Substitutions in an antibody Fv against ribosomal protein bL21

The target is the bacterial large ribosomal subunit protein bL21: MYAIIETGGKQYRVSEGDTLYIEKLPAQPDETVEIDRVLALVDGDSVKIGSPLVDGARVVLKVVRHGRGKKIIVFKYKAKKNYRRKQGHRQAFTQVTVEKIEA

The starting Fv, numbered sequentially along each chain, is: VH: EVKLVESGGDLVKPGGSLKLSCAASGFTFSSYVMSWVRQTPDKRLEWVATIFYSGKVKYYPDSVKGRFTISRDNAKNTLYLQIDSLKSEDTAIYFCARLYRNVIMDYWGQGTSVTVSS VL: DIVMTQSPATLSVTPGDRVSLSCRASQTVIENVHWYQQKSHESPRLLIKFADELESGIPSRFSGSGSGSDFTLSINSVEPEDVGVYYCQNSVNRPYTFGGGTKLEIK

Computed backbone of the complex, before any changes:
């Protein structure tokens, strides 16, 4: 079984036990977070597609840690001409594991 | 205090089977992801299985997939490892471990010894 | 699979020495590296979480550093009780692979 969830403006395909690196959540490490924006559920032959959300569905995440990913430099080709220095930005993330999918 | 106690290790012949057990106490067993890790005679550590809360979600490395089966009985606070089609390279001390934040092995048992020999 | 390479294989020291143990990952593991100590005839014991977080109850002479693919465990002033084997482990993706270990011994 897997679900499609939306959090932090992004969509993720999740199954129980998955490790994900998602947009930062406002929770502490070892806390659980419920995501109720479930766009789809797929369980073998059973497919539920939300309109826009699947009613009563939620996904429980365990927060492992927060961190910053690889350095991201935007405006590469324009920054050379402008002499404005853009500092590199590392994308903030929350590492989670999927504890369960409830329908 | 957290305790993990493994048992079931033995001397077995190639092609044989064993079932290892890990008795857990001092914490809410059903709330933790659990793993098995083995230590071979050369002292290397190898993760060999992980099982999530309900016992339905399980992970194995390719080296043991198809031969090893992790399971749990949450009512008995017991973790299991079924080892089939034993090979000489399965000779090791087998530890059970509790996972903090689902990824960190914060408590290990004392280990149980498995020897595969003709 | 991510290969964790530890060096040196053996380190012989005198009590009071400052030592550093290296762990290198074959690809980036961000900060998802943990360190364990195994004394003779004992099971492994967690020392350091996520490269630099000291586990509760571990002496402050232990510290960790690194990010990406290069990690270090440091012991500021080695004590005789620190004899054992030290392992690093990745937890960024399964399989959660261990390094081959560094044996620390007293001269």
């Amino acid at each position: 079984m897997y679900a499609i969830i939306e959090t932090g403006g992004k969509q993720y395909r999740v199954s129980e036990g998955d490790t994900l690196y998602i947009e930062k959540l406002p929770a502490q490490p070892d806390e659980t977070v419920e995501i109720d924006r479930v766009l789809a559920l797929v369980d073998g032959d059973s497919v539920k597609i939300g309109s826009p959300l699947v009613d009563g569905a939620r996904v429980v995440l365990k927060v492992v840690r927060h961190g910053r990913g690889k350095k991201i430099i935007v405006f590469k080709y324009k920054a050379k001409k402008n002499y404005r220095r853009k500092q590199g930005h590392r994308q903030a993330f929350t590492q989670v594991t999927v504890e369960k999918i409830e329908a | 205090e957290v305790k993990l106690v493994e048992s079931g290790g033995d001397l077995v012949k190639p092609g044989g089977s064993l079932k290892l057990s890990c008795a857990a106490s001092g914490f809410t067993f059903s709330s933790y992801v659990m793993s098995w890790v083995r230590q071979t005679p050369d002292k290397r550590l190898e993760w060999v299985a992980t099982i999530f809360y309900s016992g339905k979600v399980k992970y194995y490395p390719d080296s043991v997939k198809g031969r090893f089966t992790i399971s749990r009985d949450n009512a008995k606070n017991t973790l299991y490892l079924q080892i089939d089609s034993l090979k000489s390279e399965d000779t090791a001390i087998y530890f059970c471990a509790r996972l903090y934040r689902n990824v960190i092995m914060d408590y290990w048992g004392q280990g149980t010894s498995v020897t595969v020999s003709s | 699979d991510i290969v964790m390479t530890q060096s040196p294989a053996t380190l012989s020291v005198t009590p009071g020495d400052r030592v550093s143990l290296s762990c290198r990952a074959s690809q980036t593991v961000i900060e998802n590296v943990h360190w364990y100590q195994q004394k003779s005839h004992e099971s492994p014991r967690l020392l350091i979480k996520f490269a630099d977080e000291l586990e509760s109850g571990i002496p402050s002479r232990f510290s960790g550093s690194g990010s990406g693919s290069d990690f270090t465990l440091s012991i500021n002033s080695v004590e005789p009780e620190d004899v054992g084997v030290y392992y690093c482990q990745n937890s960024v993706n399964r399989p959660y692979t261990f390094g081959g270990g560094t044996k620390l011994e007293i001269k």

All structures and changes in binding described here are computed predictions, not measurements.

With heavy-chain F52W/I104V and light-chain R94Y installed, the Fv is predicted to be an inferior binder to the starting design, our incumbent. The substitutions enlarge an aromatic ring in CDR-H2, shorten a CDR-H3 side chain and remove a CDR-L3 charge. Neither design has a reliable modelled placement on the target, so contacts cannot explain the difference.

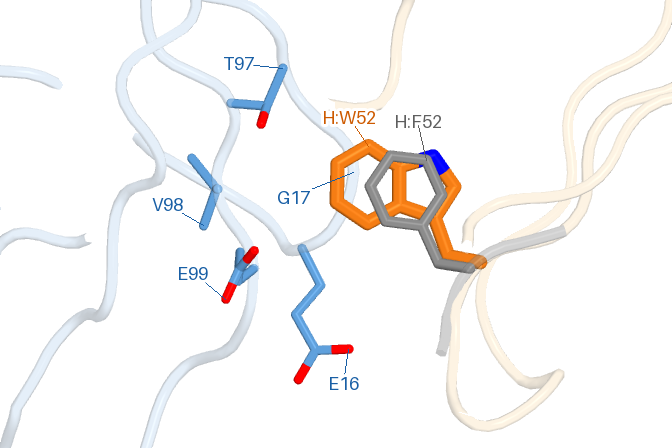
Heavy-chain F52W with target Glu16, Gly17, Thr97 and Glu99; close-ups show the old side chain in gray, the new in orange and target residues in blue. Here and below, any dashes link polar atoms that lie close in one sampled model; the text follows the consensus of the predictions, so the two can differ.

As I read the prediction, heavy-chain V57H/Y59A with light-chain E31Q is a loss for binding. CDR-H2 gains an imidazole and loses a phenol ring, while CDR-L1 loses a negative charge. The binding geometry remains uncertain, and the incumbent stays.

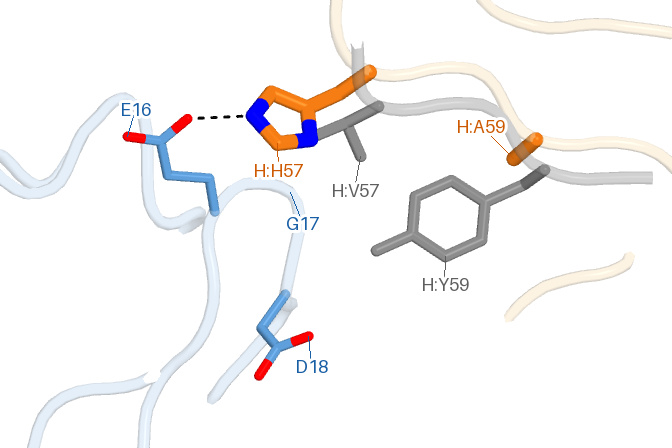
Heavy-chain V57H/Y59A with target Glu16, Gly17 and Asp18.

In simulations of the complex, the variant with heavy-chain F52Y and light-chain T28D/N32Y is predicted to bind less favorably than the incumbent. It adds a hydroxyl to the CDR-H2 ring and puts an acid and a bulky aromatic into CDR-L1, without settling into a dependable pose.

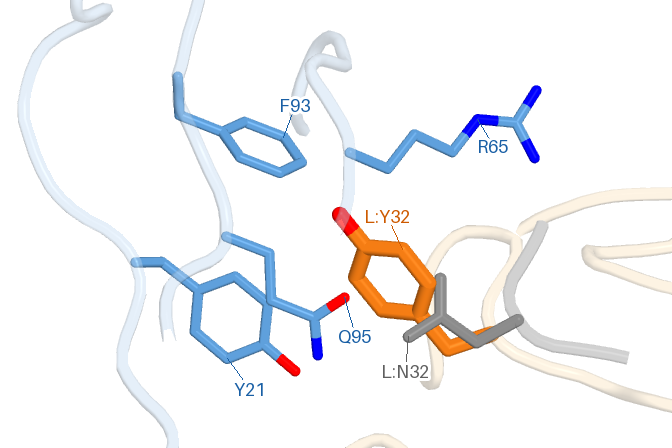
Light-chain N32Y with target Tyr21, Arg65, Phe93 and Gln95.

Heavy-chain F52D/V57P/Y59W is evaluated next, and the result is a looser predicted binder than the incumbent. Aspartate replaces a hydrophobic ring with a charge, proline restricts the backbone and tryptophan adds bulk. Any of these could disturb CDR-H2, but the model is too uncertain to say which does.

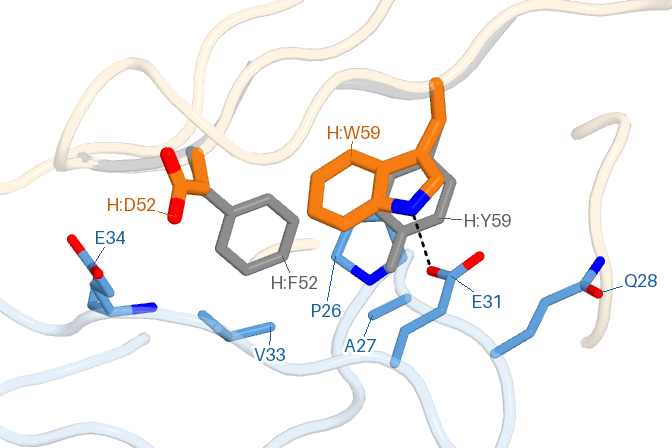
Heavy-chain Y59W and F52D, with the old binder laid onto the new pose, beside target Pro26, Ala27, Gln28, Glu31, Val33 and Glu34.

A single change is made, light-chain V92R, and the computed outcome for binding is a decline. A long, positive side chain replaces a small, branched one in CDR-L3. The cost belongs to this substitution in this background, although there are no trustworthy contacts to account for it.

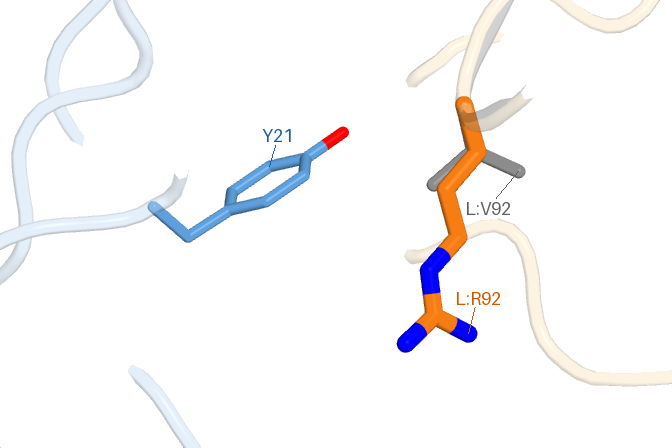
Light-chain V92R with target Tyr21.

Carrying heavy-chain R101S, the Fv is expected to bind the target less readily. Serine gives up both the reach and the charge of this CDR-H3 arginine. The arginine may be doing something useful, but the placement is still unresolved. The starting design remains the incumbent.

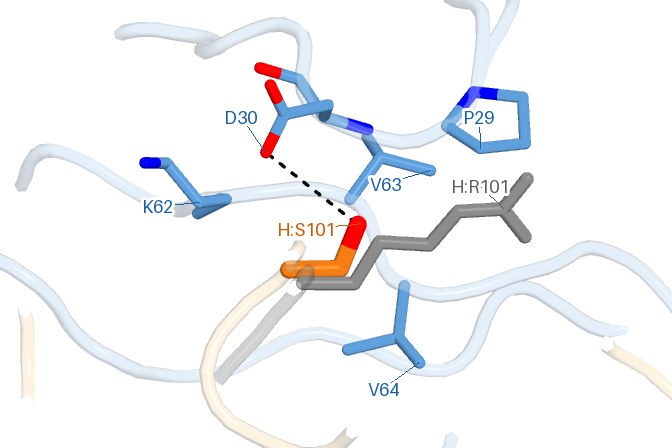
Heavy-chain R101S with target Pro29, Asp30, Lys62, Val63 and Val64.

With heavy-chain Y53K installed, the Fv is predicted to be a far superior binder. A well-defined complex now appears, in which the new CDR-H2 lysine lies against target Glu99 and forms a salt bridge with it. It also comes close to target Lys62, a like charge. We can infer that pairing with the glutamate, which tyrosine cannot do by charge, outweighs that repulsion. This variant becomes the incumbent.

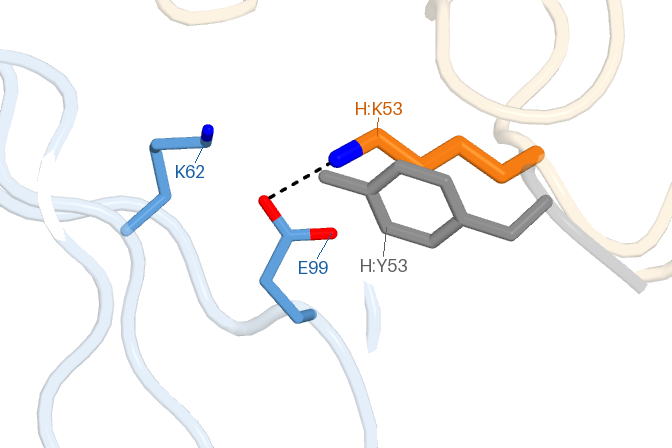
Heavy-chain Y53K with target Lys62 and Glu99.

To my reading, heavy-chain K53Y with light-chain I30L is a predicted loss for binding. The restored tyrosine still touches target Glu99, but offers a hydrogen bond in place of the salt bridge, and heavy-chain Asn102 loses its own hydrogen bond to that glutamate. In CDR-L1, leucine rests against target Phe93 just as isoleucine does. The weakened pairing around Glu99 is the likelier cause, in keeping with the result for Y53K alone. Heavy-chain Lys53 and light-chain Ile30 stay.

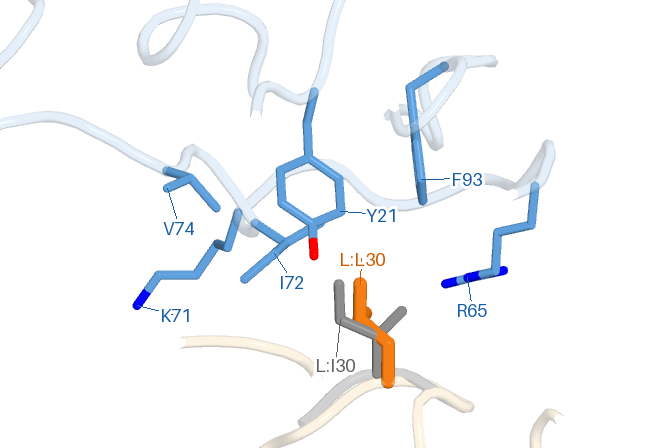
Light-chain I30L with target Tyr21, Arg65 and Phe93.

In simulations, the variant with heavy-chain Y59K and light-chain V92R/R94Y is predicted to bind more favorably than the incumbent. The contacts do not show why. Heavy-chain Tyr59 lies against target Gly17 and hydrogen-bonds to its backbone, whereas lysine only grazes it. Light-chain residue 92 keeps its hydrogen bond to target Tyr21, made through the binder's backbone, and light-chain residue 94 stays at the fringe, brushing target Gly17 and no longer Thr19. All three substitutions are carried forward. Notice that V92R was unfavorable alone in the starting design: either its effect depends on context or its companions offset it.

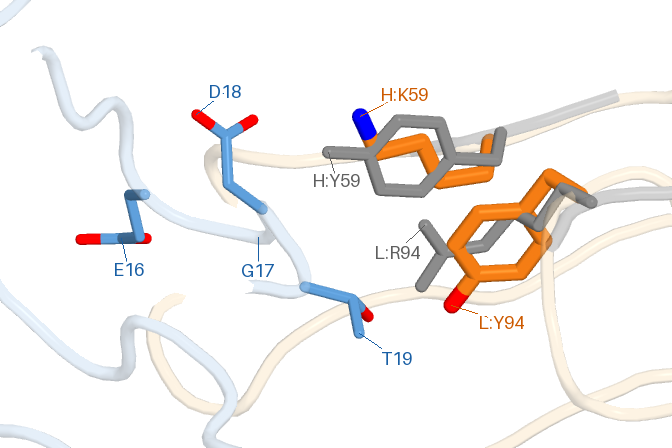
Heavy-chain Y59K and light-chain R94Y with target Glu16, Gly17, Asp18 and Thr19.

Under evaluation now is heavy-chain V57M with light-chain I30R, which gives a looser modelled binder than the incumbent. Methionine meets target Glu16 as valine does. In this incumbent, light-chain Ile30 lightly touches target Tyr21, Arg65 and Phe93, whereas arginine leans on Tyr21 alone. A positive charge near target Arg65 may be unwelcome, though the pair does not isolate that effect. Neither substitution is kept.

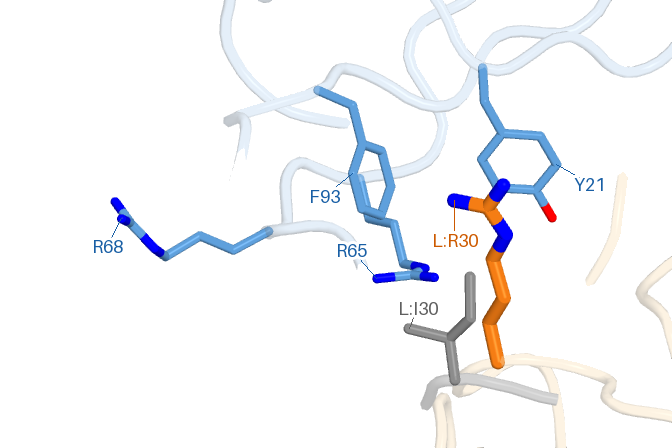
Light-chain I30R with target Tyr21, Arg65, Arg68 and Phe93.

The heavy chain is changed by F52S/K59F/N102L, and the predicted outcome for binding is a steep decline. The variant no longer has a credible pose, so we can only consider what it removes. Heavy-chain Phe52 covers target Gly17, while Lys59 just brushes it. Heavy-chain Asn102, in CDR-H3, sits against target Lys62 and Thr97 and hydrogen-bonds to Thr97 and Glu99. Serine cannot supply the ring's surface, and leucine's side chain cannot make hydrogen bonds, so both are plausible contributors. The incumbent stays.

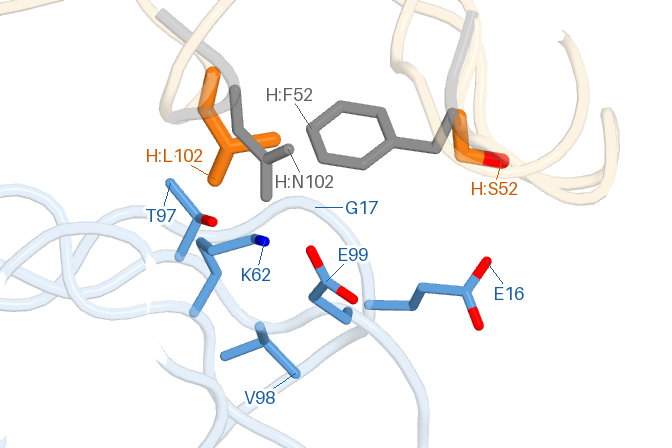
Heavy-chain N102L and F52S, with the variant laid onto the earlier design's pose, beside target Gly17, Lys62, Thr97 and Glu99.

Bearing heavy-chain S54N/V57I/N102T, the Fv is expected to bind less readily. Heavy-chain residue 54 makes no lasting contact as either serine or asparagine. Threonine at 102 keeps the contacts with target Lys62 and Thr97 but loses the hydrogen bond to Glu99, and neighboring heavy-chain Val103 loses touch with target Val64. Some contacts are added: heavy-chain Ile57 reaches target Gly17 as well as Glu16, and heavy-chain Phe52 meets target Thr97. These apparently fail to repay the losses in CDR-H3, and the variant is dropped.

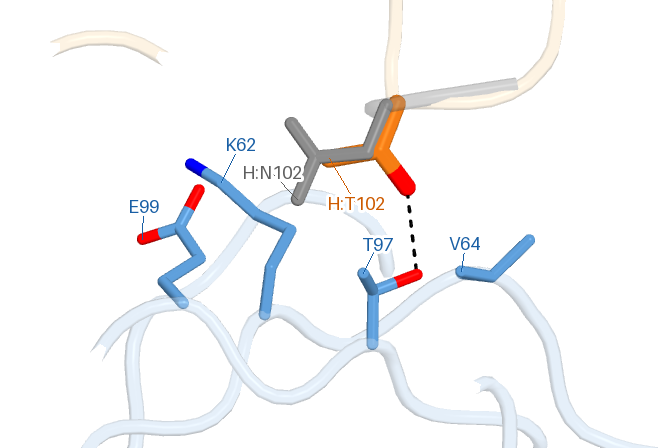
Heavy-chain N102T with target Lys62, Val64, Thr97 and Glu99.

With heavy-chain S54E and light-chain S91G installed, the Fv is predicted to be a superior binder. Where serine has no lasting contact, glutamate forms a salt bridge with target Lys100. Light-chain residue 91 has no stable contact before or after. Elsewhere, heavy-chain Phe52 gains contact with target Glu99, and target Arg65 trades a salt bridge with light-chain Glu31 for a backbone hydrogen bond with light-chain Ile30. The new CDR-H2 charge pair is the most direct explanation, although the glycine may contribute indirectly. Both substitutions join the incumbent.

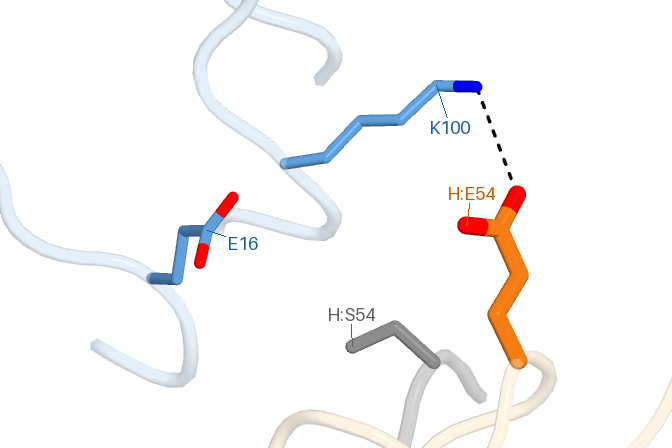
Heavy-chain S54E with target Glu16 and Lys100.

The way I read the model, heavy-chain I104V with light-chain N32S/N93G is a predicted gain for binding. Light-chain Asn32 hydrogen-bonds to target Tyr21 and Gln95; the shorter serine keeps Tyr21 and exchanges Gln95 for Arg65. The other two positions make no persistent contact either way. The backbone hydrogen bond from light-chain Arg92 to target Tyr21, which comes and goes between models, reappears, while heavy-chain Phe52 and Asn102 lose their close packing with target Glu99 and Lys62, respectively. A better light-chain fit around Tyr21 is a reasonable inference, but the credit is shared and all three substitutions are kept.

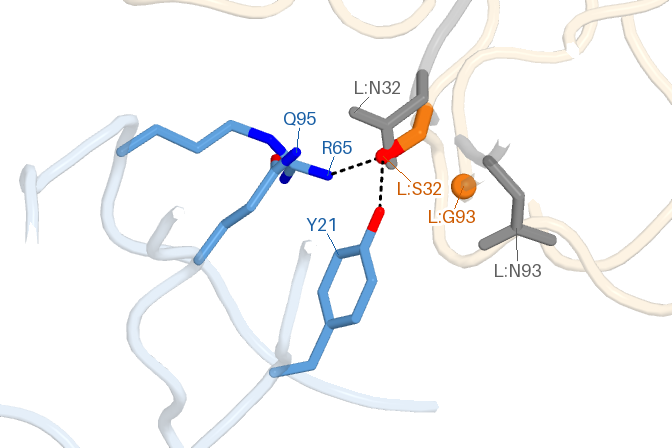
Light-chain N32S/N93G with target Tyr21, Arg65 and Gln95.

In simulations, the variant with heavy-chain R101H and light-chain I30R/E31K is predicted to bind far less favorably than the incumbent, and its placement becomes unreliable. In the incumbent, heavy-chain Arg101 stretches across target Pro29, Asp30 and Val64 and hydrogen-bonds to the Val64 backbone, a span that histidine is probably too short to cover. Light-chain Ile30 nestles against target Tyr21 and Phe93, with a backbone hydrogen bond to Arg65, while light-chain Glu31 skims target Arg65 and Arg68. Making both light-chain residues positive beside those arginines may add repulsion.

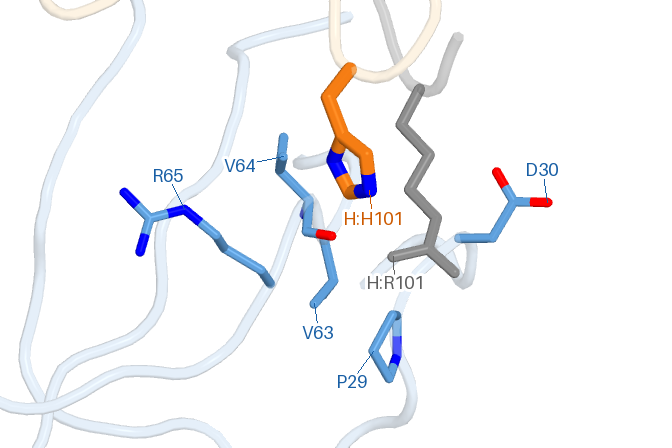
Heavy-chain R101H, with the variant laid onto the earlier design's pose, beside target Pro29, Asp30 and Val64.

The best design overall therefore carries heavy-chain Y53K/S54E/Y59K/I104V and light-chain N32S/S91G/V92R/N93G/R94Y. It has a confidently modelled interface and is predicted to bind far better than the start.

Its sequence is: VH: EVKLVESGGDLVKPGGSLKLSCAASGFTFSSYVMSWVRQTPDKRLEWVATIFKEGKVKKYPDSVKGRFTISRDNAKNTLYLQIDSLKSEDTAIYFCARLYRNVVMDYWGQGTSVTVSS VL: DIVMTQSPATLSVTPGDRVSLSCRASQTVIESVHWYQQKSHESPRLLIKFADELESGIPSRFSGSGSGSDFTLSINSVEPEDVGVYYCQNGRGYPYTFGGGTKLEIK

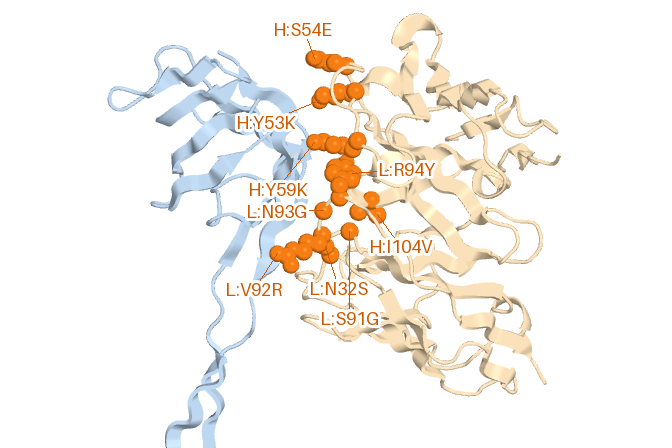
The whole final complex, with the target in pale blue, the binder in pale orange and side chains that differ from the start as orange spheres.

What the predictions favor on this target is, first, charge matching in CDR-H2: heavy-chain Lys53 against target Glu99, the only gain traced to a single substitution, and heavy-chain Glu54 against target Lys100. Nearby, they favor the ring of heavy-chain Phe52 over target Gly17 and the compact Val57 against target Glu16. Heavy-chain Lys59, in the final model, touches target Gly17 and hydrogen-bonds to the Glu16 backbone. In CDR-H3, they favor the long Arg101 and hydrophobic Val103 at target Val64, with the amide of Asn102 linking target Thr97 and Glu99.

On the light chain, the predictions favor hydrophobic Ile30 against target Tyr21 and Phe93, and small, polar Ser32 bonded to target Tyr21 and Arg65. Light-chain Arg92 also lies against Tyr21 and bonds to it through the backbone, while light-chain Phe50, never varied, covers target Val64 and Arg65.

The predictions disfavor shortening heavy-chain Arg101, giving up the bonds to target Glu99, replacing heavy-chain Phe52 or Val57 with the residues tried, and putting positive charge at light-chain positions 30 and 31 near the target's arginines. Most of these cautions come from combined substitutions, so they are less certain for any one residue.